The target is a flavin reductase from Methylobacterium sp. BTF04.

Target sequence: MVTPAELRKACAAFGTGVTVVTTREADRDYGMTVNAFLSLSLDPPLIGICIGLRARMLTRIQATGRFAVSVLSDDMADLAWHFAGRGSGATVPAFDDVAGLPIVRGAQAHFVTRLHATIPVGDHLLFVGAVETASRTADNRPLMFHNAAFGALIAPDAKEGAAPLRAVG

Starting nanobody, numbered sequentially along the chain shown: QVQLVESGGGLVQAGGSLRLSCAASGFTSPILVMYWYRQAPGKEREWVAAIVVISGIIEYADSVKGRFTISRDNAKNTVYLQMNSLKPEDTAVYYCYVISLRGYWGQGTQVTVSA

Predicted structure:
Amino acid sequence: MVTPAELRKACAAFGTGVTVVTTREADRDYGMTVNAFLSLSLDPPLIGICIGLRARMLTRIQATGRFAVSVLSDDMADLAWHFAGRGSGATVPAFDDVAGLPIVRGAQAHFVTRLHATIPVGDHLLFVGAVETASRTADNRPLMFHNAAFGALIAPDAKEGAAPLRAVG
Amino acid sequence: QVQLVESGGGLVQAGGSLRLSCAASGFTSPILVMYWYRQAPGKEREWVAAIVVISGIIEYADSVKGRFTISRDNAKNTVYLQMNSLKPEDTAVYYCYVISLRGYWGQGTQVTVSA
């Protein structure tokens, strides 16, 4: 039987991008840093995020029925810490309004969704979002998360015929 | 019509016990998670306990672990919160919160713990 510590250690080897998940309720913006992001379906267009049962964002998404995802660039580690609840207090988030939801200004990409399904997965909920708007808005380097630390991608020069790696959950 | 009916609140002296219940009815989609939250005067609503219906996974806030027990009755779609060793800082309005396709709040029941 694998322990939570063993599982966490193994999962930490899998490098991911970093997102900030947002919603807006009664003119207040809520955000949470998430690296458990999945591209799920192209037709219909679906993405997923996994959120722990204790997260405050959980009740906000359920109340609004909508969430947005901003894909962070490598100069945004302080913002990622801020929305993970470990910020220095000096971070001042800047958002753009896209389809009524806050999107991190300068994010590489964003998705605006309406909640399509909620699926319990152990001690988390998988929220499936039906994507209403998606855009690649900057060509910055991604913020990376690996071994419980934020880092930067060092991408090799593109080779002839090479395709970018796909994010697979 | 979705309905969440809380009961069992009241006034109790420190060290005492109360049992809250929340009866859920009118849901057309499966109930996935049942919660208790609480809100003390002047404070934000905070998470107390959760039970995942299918898996039976239970989580508690650190401040109540060992004193409170969440449970449910599958046949009645009812979630309970047994509160033991109550302290004045447990004084709050306690809310049932139920997740199905969306999340639904009960109206709350007052718990007052006197010194």

Everything that follows is computed: a model predicted the structures, and its scoring of the interface, not a laboratory assay, decided whether each variant counted as better or worse.

The first variant was Y35M, in CDR1. On the matter of this substitution, predicted binding improved, and Met35 was carried forward as part of the new baseline. Tyr35 had used its side chain to hydrogen-bond to the backbone of the target's Leu53 while resting against the target's Leu58. Met35 gave up that hydrogen bond but packed against both leucines. The neighbors shifted too: the binder's Ile99 moved from Leu58 to Leu125, its Leu101 gained contacts with the target's Ala117 and Thr118, and Val33 and Val52 let go of Leu53. A likely reason for the gain is that a nonpolar side chain suits a leucine-lined surface better than a polar phenol does.

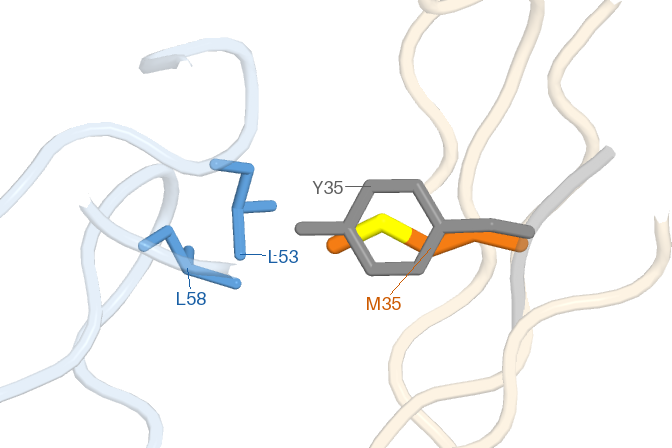
Close-up of Y35M, with the old side chain in gray, the new one in orange and the target's Leu53 and Leu58 in blue. In every panel, a dashed line is a polar contact in that particular model; a bond that most other predictions lack is treated as absent in the text.

The next variant, Y97D + S100V + G103N, changed three CDR3 residues. It was predicted to weaken affinity for the target, and by a large margin, so the baseline stayed as it was. Before the change, Tyr97 packed on the target's Thr59, Ser100 lay near Gln62 and Thr118 with only light contact, and the backbone of Gly103 hydrogen-bonded to Gln62. Afterward the model could not place the nanobody on the target with any confidence, so there are no new contacts to compare. Replacing a large aromatic ring with a small, charged aspartate may have contributed, but the three substitutions cannot be separated here.

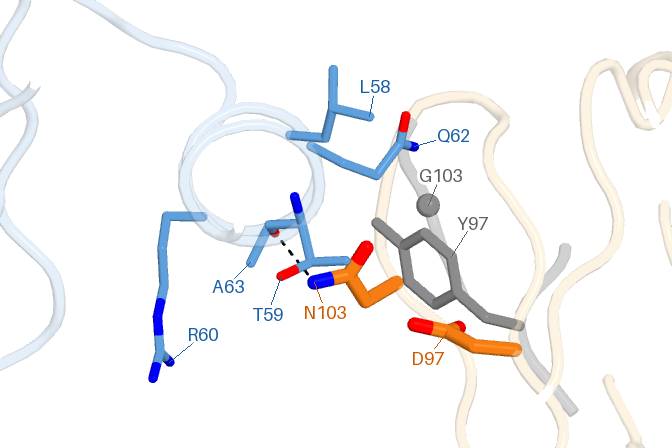
Close-up of Y97D and G103N, with the target's Leu58, Thr59, Arg60, Gln62 and Ala63.

V33F + I99S + R102N altered one residue in CDR1 and two in CDR3. The verdict was reduced predicted binding, and the baseline was kept. Val33 had made only light contact with the target's Pro120 and Leu125; Phe33 packed on Leu53 and Leu125. Ile99 had packed on Gln62 and Leu125, whereas Ser99 kept only a hydrogen bond to Gln62. The side chain of Arg102 had hydrogen-bonded to the backbone of Gln62 and Ala63 and packed on Gly65, and Asn102 retained just a glancing contact with Gln62. The new phenylalanine contacts evidently did not make up for the rest, perhaps because the shorter Asn102 could not reach as far as arginine.

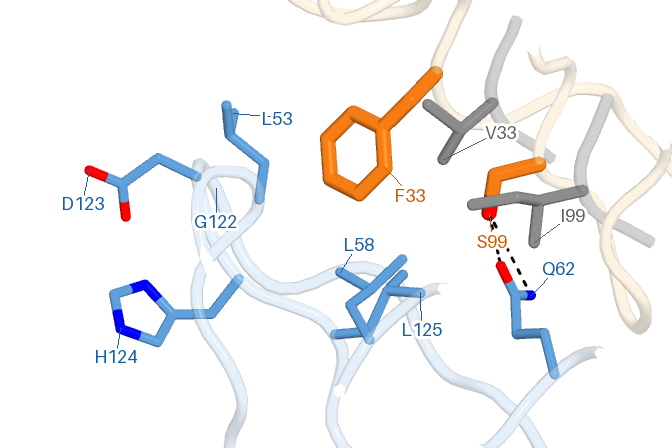
Close-up of V33F and I99S, with the target's Leu53, Leu58, Gln62, Gly122, Asp123, His124 and Leu125.

I57F + R102K + G103S combined a CDR2 substitution with two in CDR3. With the earlier design as the baseline, this variant raised predicted affinity for the target, and all three substitutions were carried forward. Ile57 had packed only on the target's Gly122; Phe57 reached Leu53, Gly122 and Asp123. Lys102 lost the backbone hydrogen bonds that Arg102 had made, keeping slight contact with Gln62. At position 103, a backbone hydrogen bond to Gln62 gave way to side-chain packing by Ser103 on the same residue. Ile99 and Leu101 also loosened their hold. The broader contact of a large aromatic ring at position 57 is the most visible gain, although the grouping leaves its share unproven.

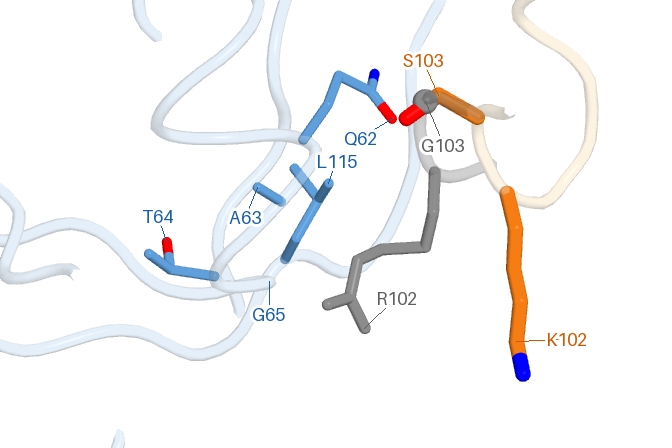
Close-up of R102K and G103S, with the target's Gln62, Ala63, Thr64, Gly65 and Leu115.

M35L + Y97L + I99E came next, one substitution in CDR1 and two in CDR3. The predicted affinity it conferred trailed that of the baseline by a wide margin, and none of it was kept. Met35 had packed on the target's Leu53 and Leu58, Tyr97 on Thr59, and Ile99 had sat lightly among Leu58, Gln62, Thr118 and Leu125. None of these contacts could be traced in the variant, because the model no longer settled on a binding position. Glu99 would have brought a negative charge to a largely nonpolar neighborhood, which is a plausible contributor, though not one this trio isolates.

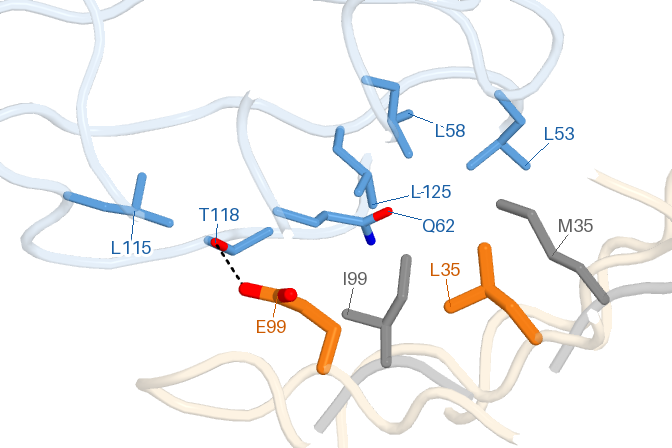
Close-up of M35L and I99E, with the target's Leu53, Leu58, Gln62, Leu115, Thr118 and Leu125.

V33Y + V52L + Y97E touched all three CDRs. On the matter of this combination, predicted binding suffered badly, and the baseline remained in place. Val33 in CDR1 and Val52 in CDR2 had both packed on the target's Pro120, while Tyr97 in CDR3 had packed on Thr59. With the substitutions in place, the model found no dependable arrangement of the two proteins. Both valines had become larger, and the ring at position 97 had been exchanged for a charged chain; crowding near Pro120 is one possible reason, but the result does not say which change mattered most.

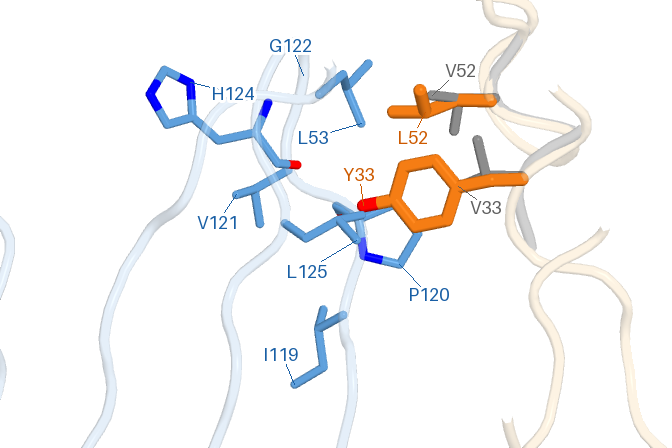
Close-up of V33Y and V52L, with the variant laid onto the earlier design's pose near the target's Leu53, Ile119, Pro120, Val121, Gly122, His124 and Leu125.

S29F + M35Y + S100A paired two CDR1 substitutions with one in CDR3. It was predicted to weaken affinity for the target greatly, and was not adopted. Positions 29 and 100 had no lasting contact with the target either before or after. At position 35, Met35's packing on Leu53 and Leu58 was replaced by a side-chain hydrogen bond from Tyr35 to the backbone of Leu53, and Ile99 gained packing on Gln62. The lost nonpolar packing agrees with the first variant, but these modest changes in contact do not explain so large a drop.

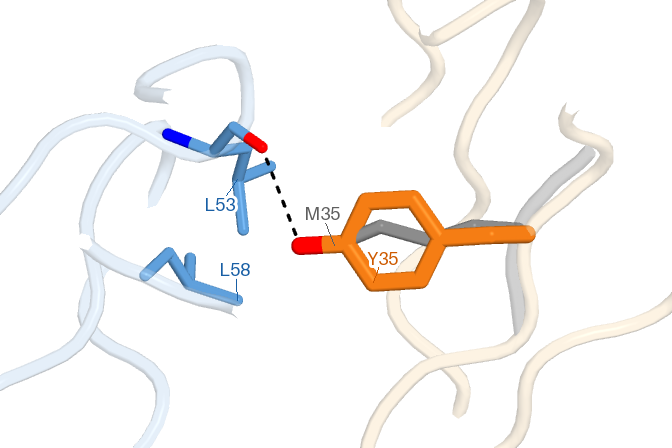
Close-up of M35Y, with the target's Leu53 and Leu58.

I54S + F57Y + L101K made two substitutions in CDR2 and one in CDR3. The verdict was improved predicted binding, and the variant became the baseline. Ile54 and Leu101 had no steady contact with the target, and neither did Ser54 or Lys101. Tyr57 packed on Leu53, Gly122 and Asp123, exactly as Phe57 had. The contacts therefore do not account for the gain. What they do show is that tyrosine's hydroxyl group was compatible with the same packing, and that positions 54 and 101 could take polar or charged side chains in this combination.

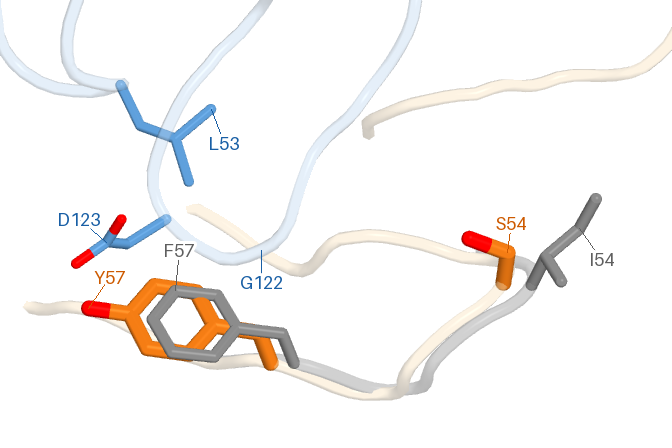
Close-up of I54S and F57Y, with the target's Leu53, Gly122 and Asp123.

L32F + V33L + I99N changed two adjacent CDR1 residues and one in CDR3. With the running best as the baseline, it sharply lowered predicted affinity for the target, so it was set aside. Leu32 had packed on Pro120, Val33 had lain lightly against Pro120 and Leu125, and Ile99 had brushed Leu58, Gln62, Thr118 and Leu125. The model lost confidence in where the nanobody sat, and those contacts went with it. Asn99 is polar where isoleucine had faced several nonpolar side chains, a probable disadvantage, but the effects of the two CDR1 substitutions are mixed in.

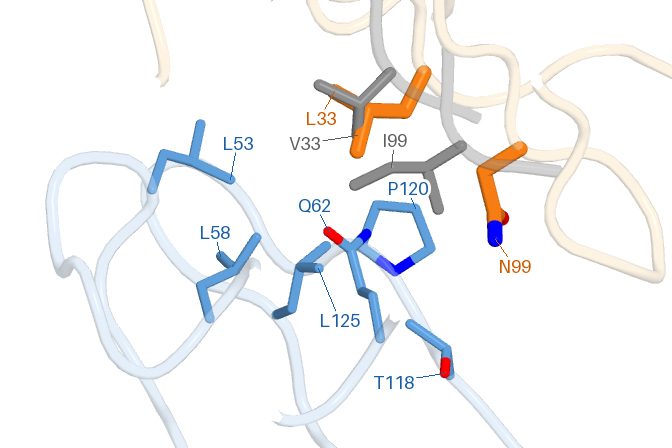
Close-up of V33L and I99N, with the target's Leu53, Leu58, Gln62, Thr118, Pro120 and Leu125.

M35F + V52G + S103G drew on all three CDRs. Its predicted affinity trailed that of the baseline, and the baseline stood. Phe35 still packed on Leu53 and Leu58, as Met35 had. Gly52, by contrast, had no lasting contact, where Val52 had packed on Leu53 and Pro120. Gly103 exchanged serine's packing on Gln62 for a backbone hydrogen bond to it. Ala50 and Ile99 picked up contacts with Leu53 and Gln62 respectively. Because glycine has no side chain, the lost packing at position 52 is the clearest candidate for the decline.

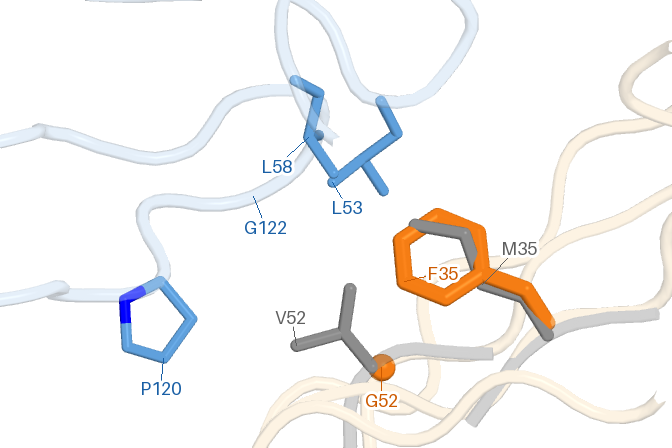
Close-up of M35F and V52G, with the target's Leu53, Leu58, Pro120 and Gly122.

L32V + Y57A + Y97N made one substitution in each CDR. On this set, predicted binding suffered heavily, and the baseline was unchanged. Leu32 had packed on Pro120, Tyr57 on Leu53, Gly122 and Asp123, and Tyr97 on Thr59. All three replacements were smaller, and the model could no longer dock the variant reliably. The loss of two aromatic rings at once probably removed much of the contact surface, although the share of each cannot be told.

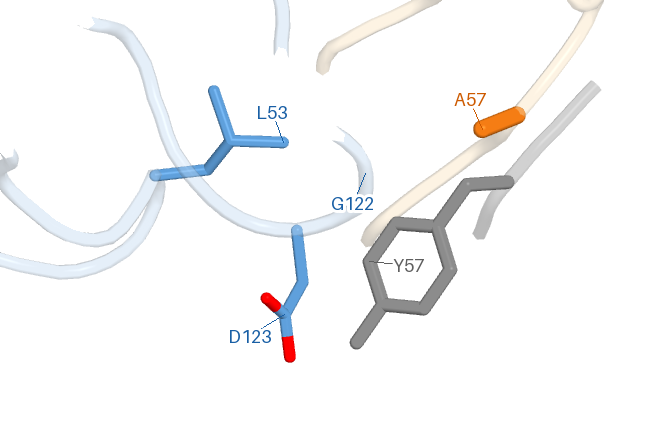
Close-up of Y57A, with the target's Leu53, Gly122 and Asp123.

M35L + I99W + S103A followed, with one substitution in CDR1 and two in CDR3. It was predicted to weaken affinity for the target by a large margin, and was not carried forward. Met35 had packed on Leu53 and Leu58, Ser103 on Gln62, and Ile99 had made its usual light contacts. No trustworthy placement emerged for the variant. Trp99 is nonpolar like isoleucine but far bulkier, so it may simply have been too large for the space; the other two substitutions remain possible contributors.

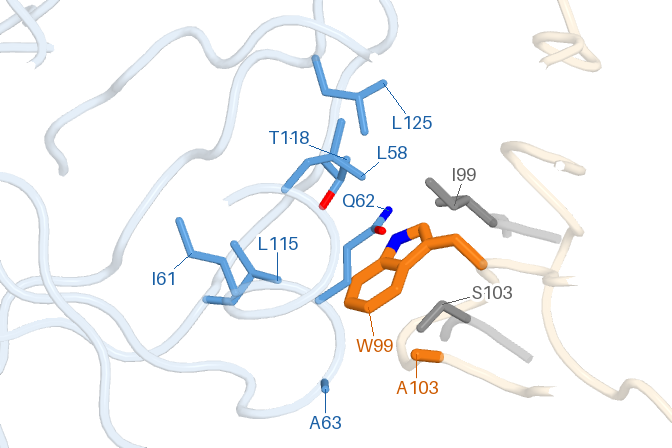
Close-up of I99W and S103A, with the target's Leu58, Ile61, Gln62, Ala63, Leu115, Thr118 and Leu125.

Y97I tested the CDR3 tyrosine alone. The verdict was reduced predicted binding, and Tyr97 was retained. Tyr97 had packed on Thr59, while Ile97 made only passing contact with it. Val33 gained packing on Leu53, and Ile99 gained packing on Leu58 and Gln62, but Met35 lost its hold on Leu53. With a single substitution the effect can be assigned to this position: isoleucine is nonpolar but lacks the broad aromatic ring, which likely explains the weaker contact.

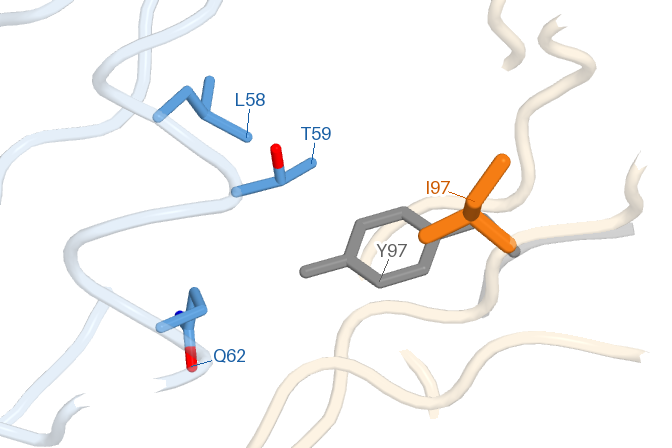
Close-up of Y97I, with the target's Leu58, Thr59 and Gln62.

Y97S put a much smaller, polar side chain at the same position. With the running best as the baseline, it lowered predicted affinity for the target far more, and was rejected. Ser97 had no steady contact with the target at all. Val33 and Ile99 made the same new contacts as in the isoleucine variant, but Met35 now lost both Leu53 and Leu58. The small serine presumably left Thr59 uncovered.

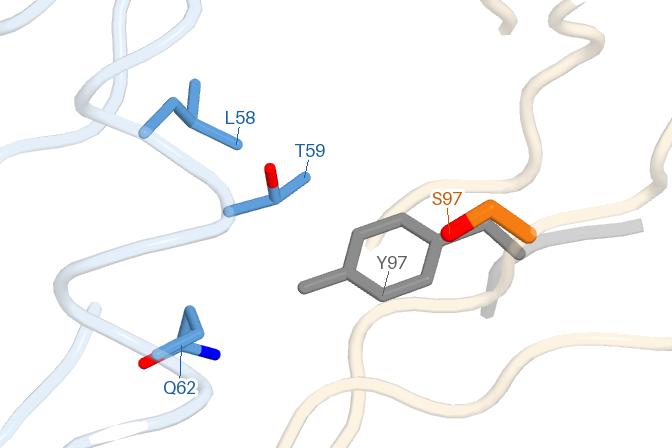
Close-up of Y97S, with the target's Leu58, Thr59 and Gln62.

M35Y + Y57F + K102R returned three positions to side chains seen earlier. The predicted affinity it conferred trailed that of the baseline, which was kept. Tyr35 again replaced packing on Leu53 and Leu58 with a hydrogen bond to the backbone of Leu53. Phe57 kept Leu53 and Asp123 but lost Gly122, and Arg102 touched Gln62 as lightly as Lys102 had. Ile99 gained packing on Gln62, while the framework's Trp105 lost its packing on Thr59. Reduced nonpolar contact at position 35 is a reasonable partial explanation.

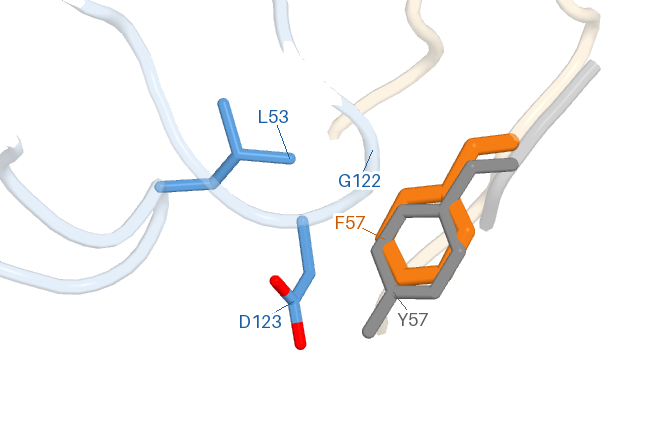
Close-up of Y57F, with the target's Leu53, Gly122 and Asp123.

The best design overall was therefore the one that arose with I54S + F57Y + L101K. It differs from the start by Y35M + I54S + I57Y + L101K + R102K + G103S, and its predicted binding was far better than the starting nanobody's.

Final nanobody: QVQLVESGGGLVQAGGSLRLSCAASGFTSPILVMMWYRQAPGKEREWVAAIVVSSGYIEYADSVKGRFTISRDNAKNTVYLQMNSLKPEDTAVYYCYVISKKSYWGQGTQVTVSA

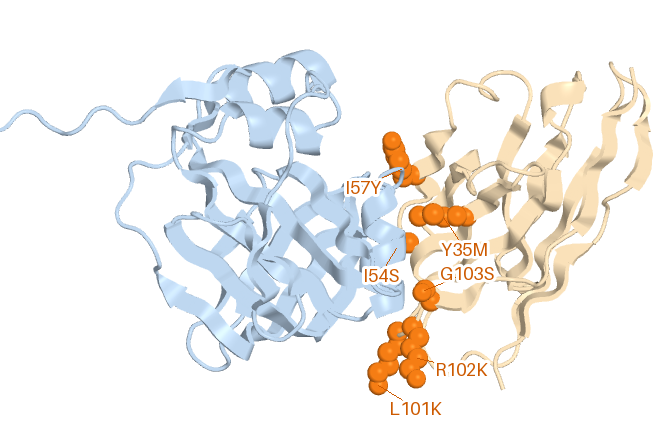
The whole final complex, with the target in pale blue, the binder in pale orange and the side chains that differ from the start as orange spheres.

Taken together, the predictions favor a binder that covers the target's Leu53, Leu58 and Thr59 with well-fitted nonpolar and aromatic side chains. The firmest lesson concerns position 97, where tyrosine packs on Thr59. Isoleucine and serine each did worse on their own, and every combination that replaced this tyrosine also lost. Other aromatic residues were not tried there.

At position 35, methionine is favored over tyrosine, as the first variant showed in isolation. Leucine and phenylalanine appeared only in losing combinations, so the case against them is weaker. Position 57 appears to want a large aromatic side chain that spans Leu53, Gly122 and Asp123; tyrosine is the current choice, with its advantage over phenylalanine unproven.

Valines at 33 and 52 and isoleucine at 99 are best left alone for now. Larger residues at 33, leucine or glycine at 52, and polar, charged or very bulky residues at 99 all occurred in losing groups, never alone. The same caution applies to Leu32, which packs on Pro120. Serine at 103, packing on Gln62, came in with a winning group, while asparagine, glycine and alanine there came with losing ones.

Charge also has a place at the edge of the interface. In the final model, Glu59 and Glu44 form salt bridges with the target's Arg54 and Arg56, so keeping those acids is sensible, though neither was tested. Positions 54 and 101, which lack steady contact, accepted serine and lysine. Above all, the predictions advise against trading Tyr97 for a smaller or charged side chain, and against giving up nonpolar packing on Leu53 and Leu58 for a lone hydrogen bond.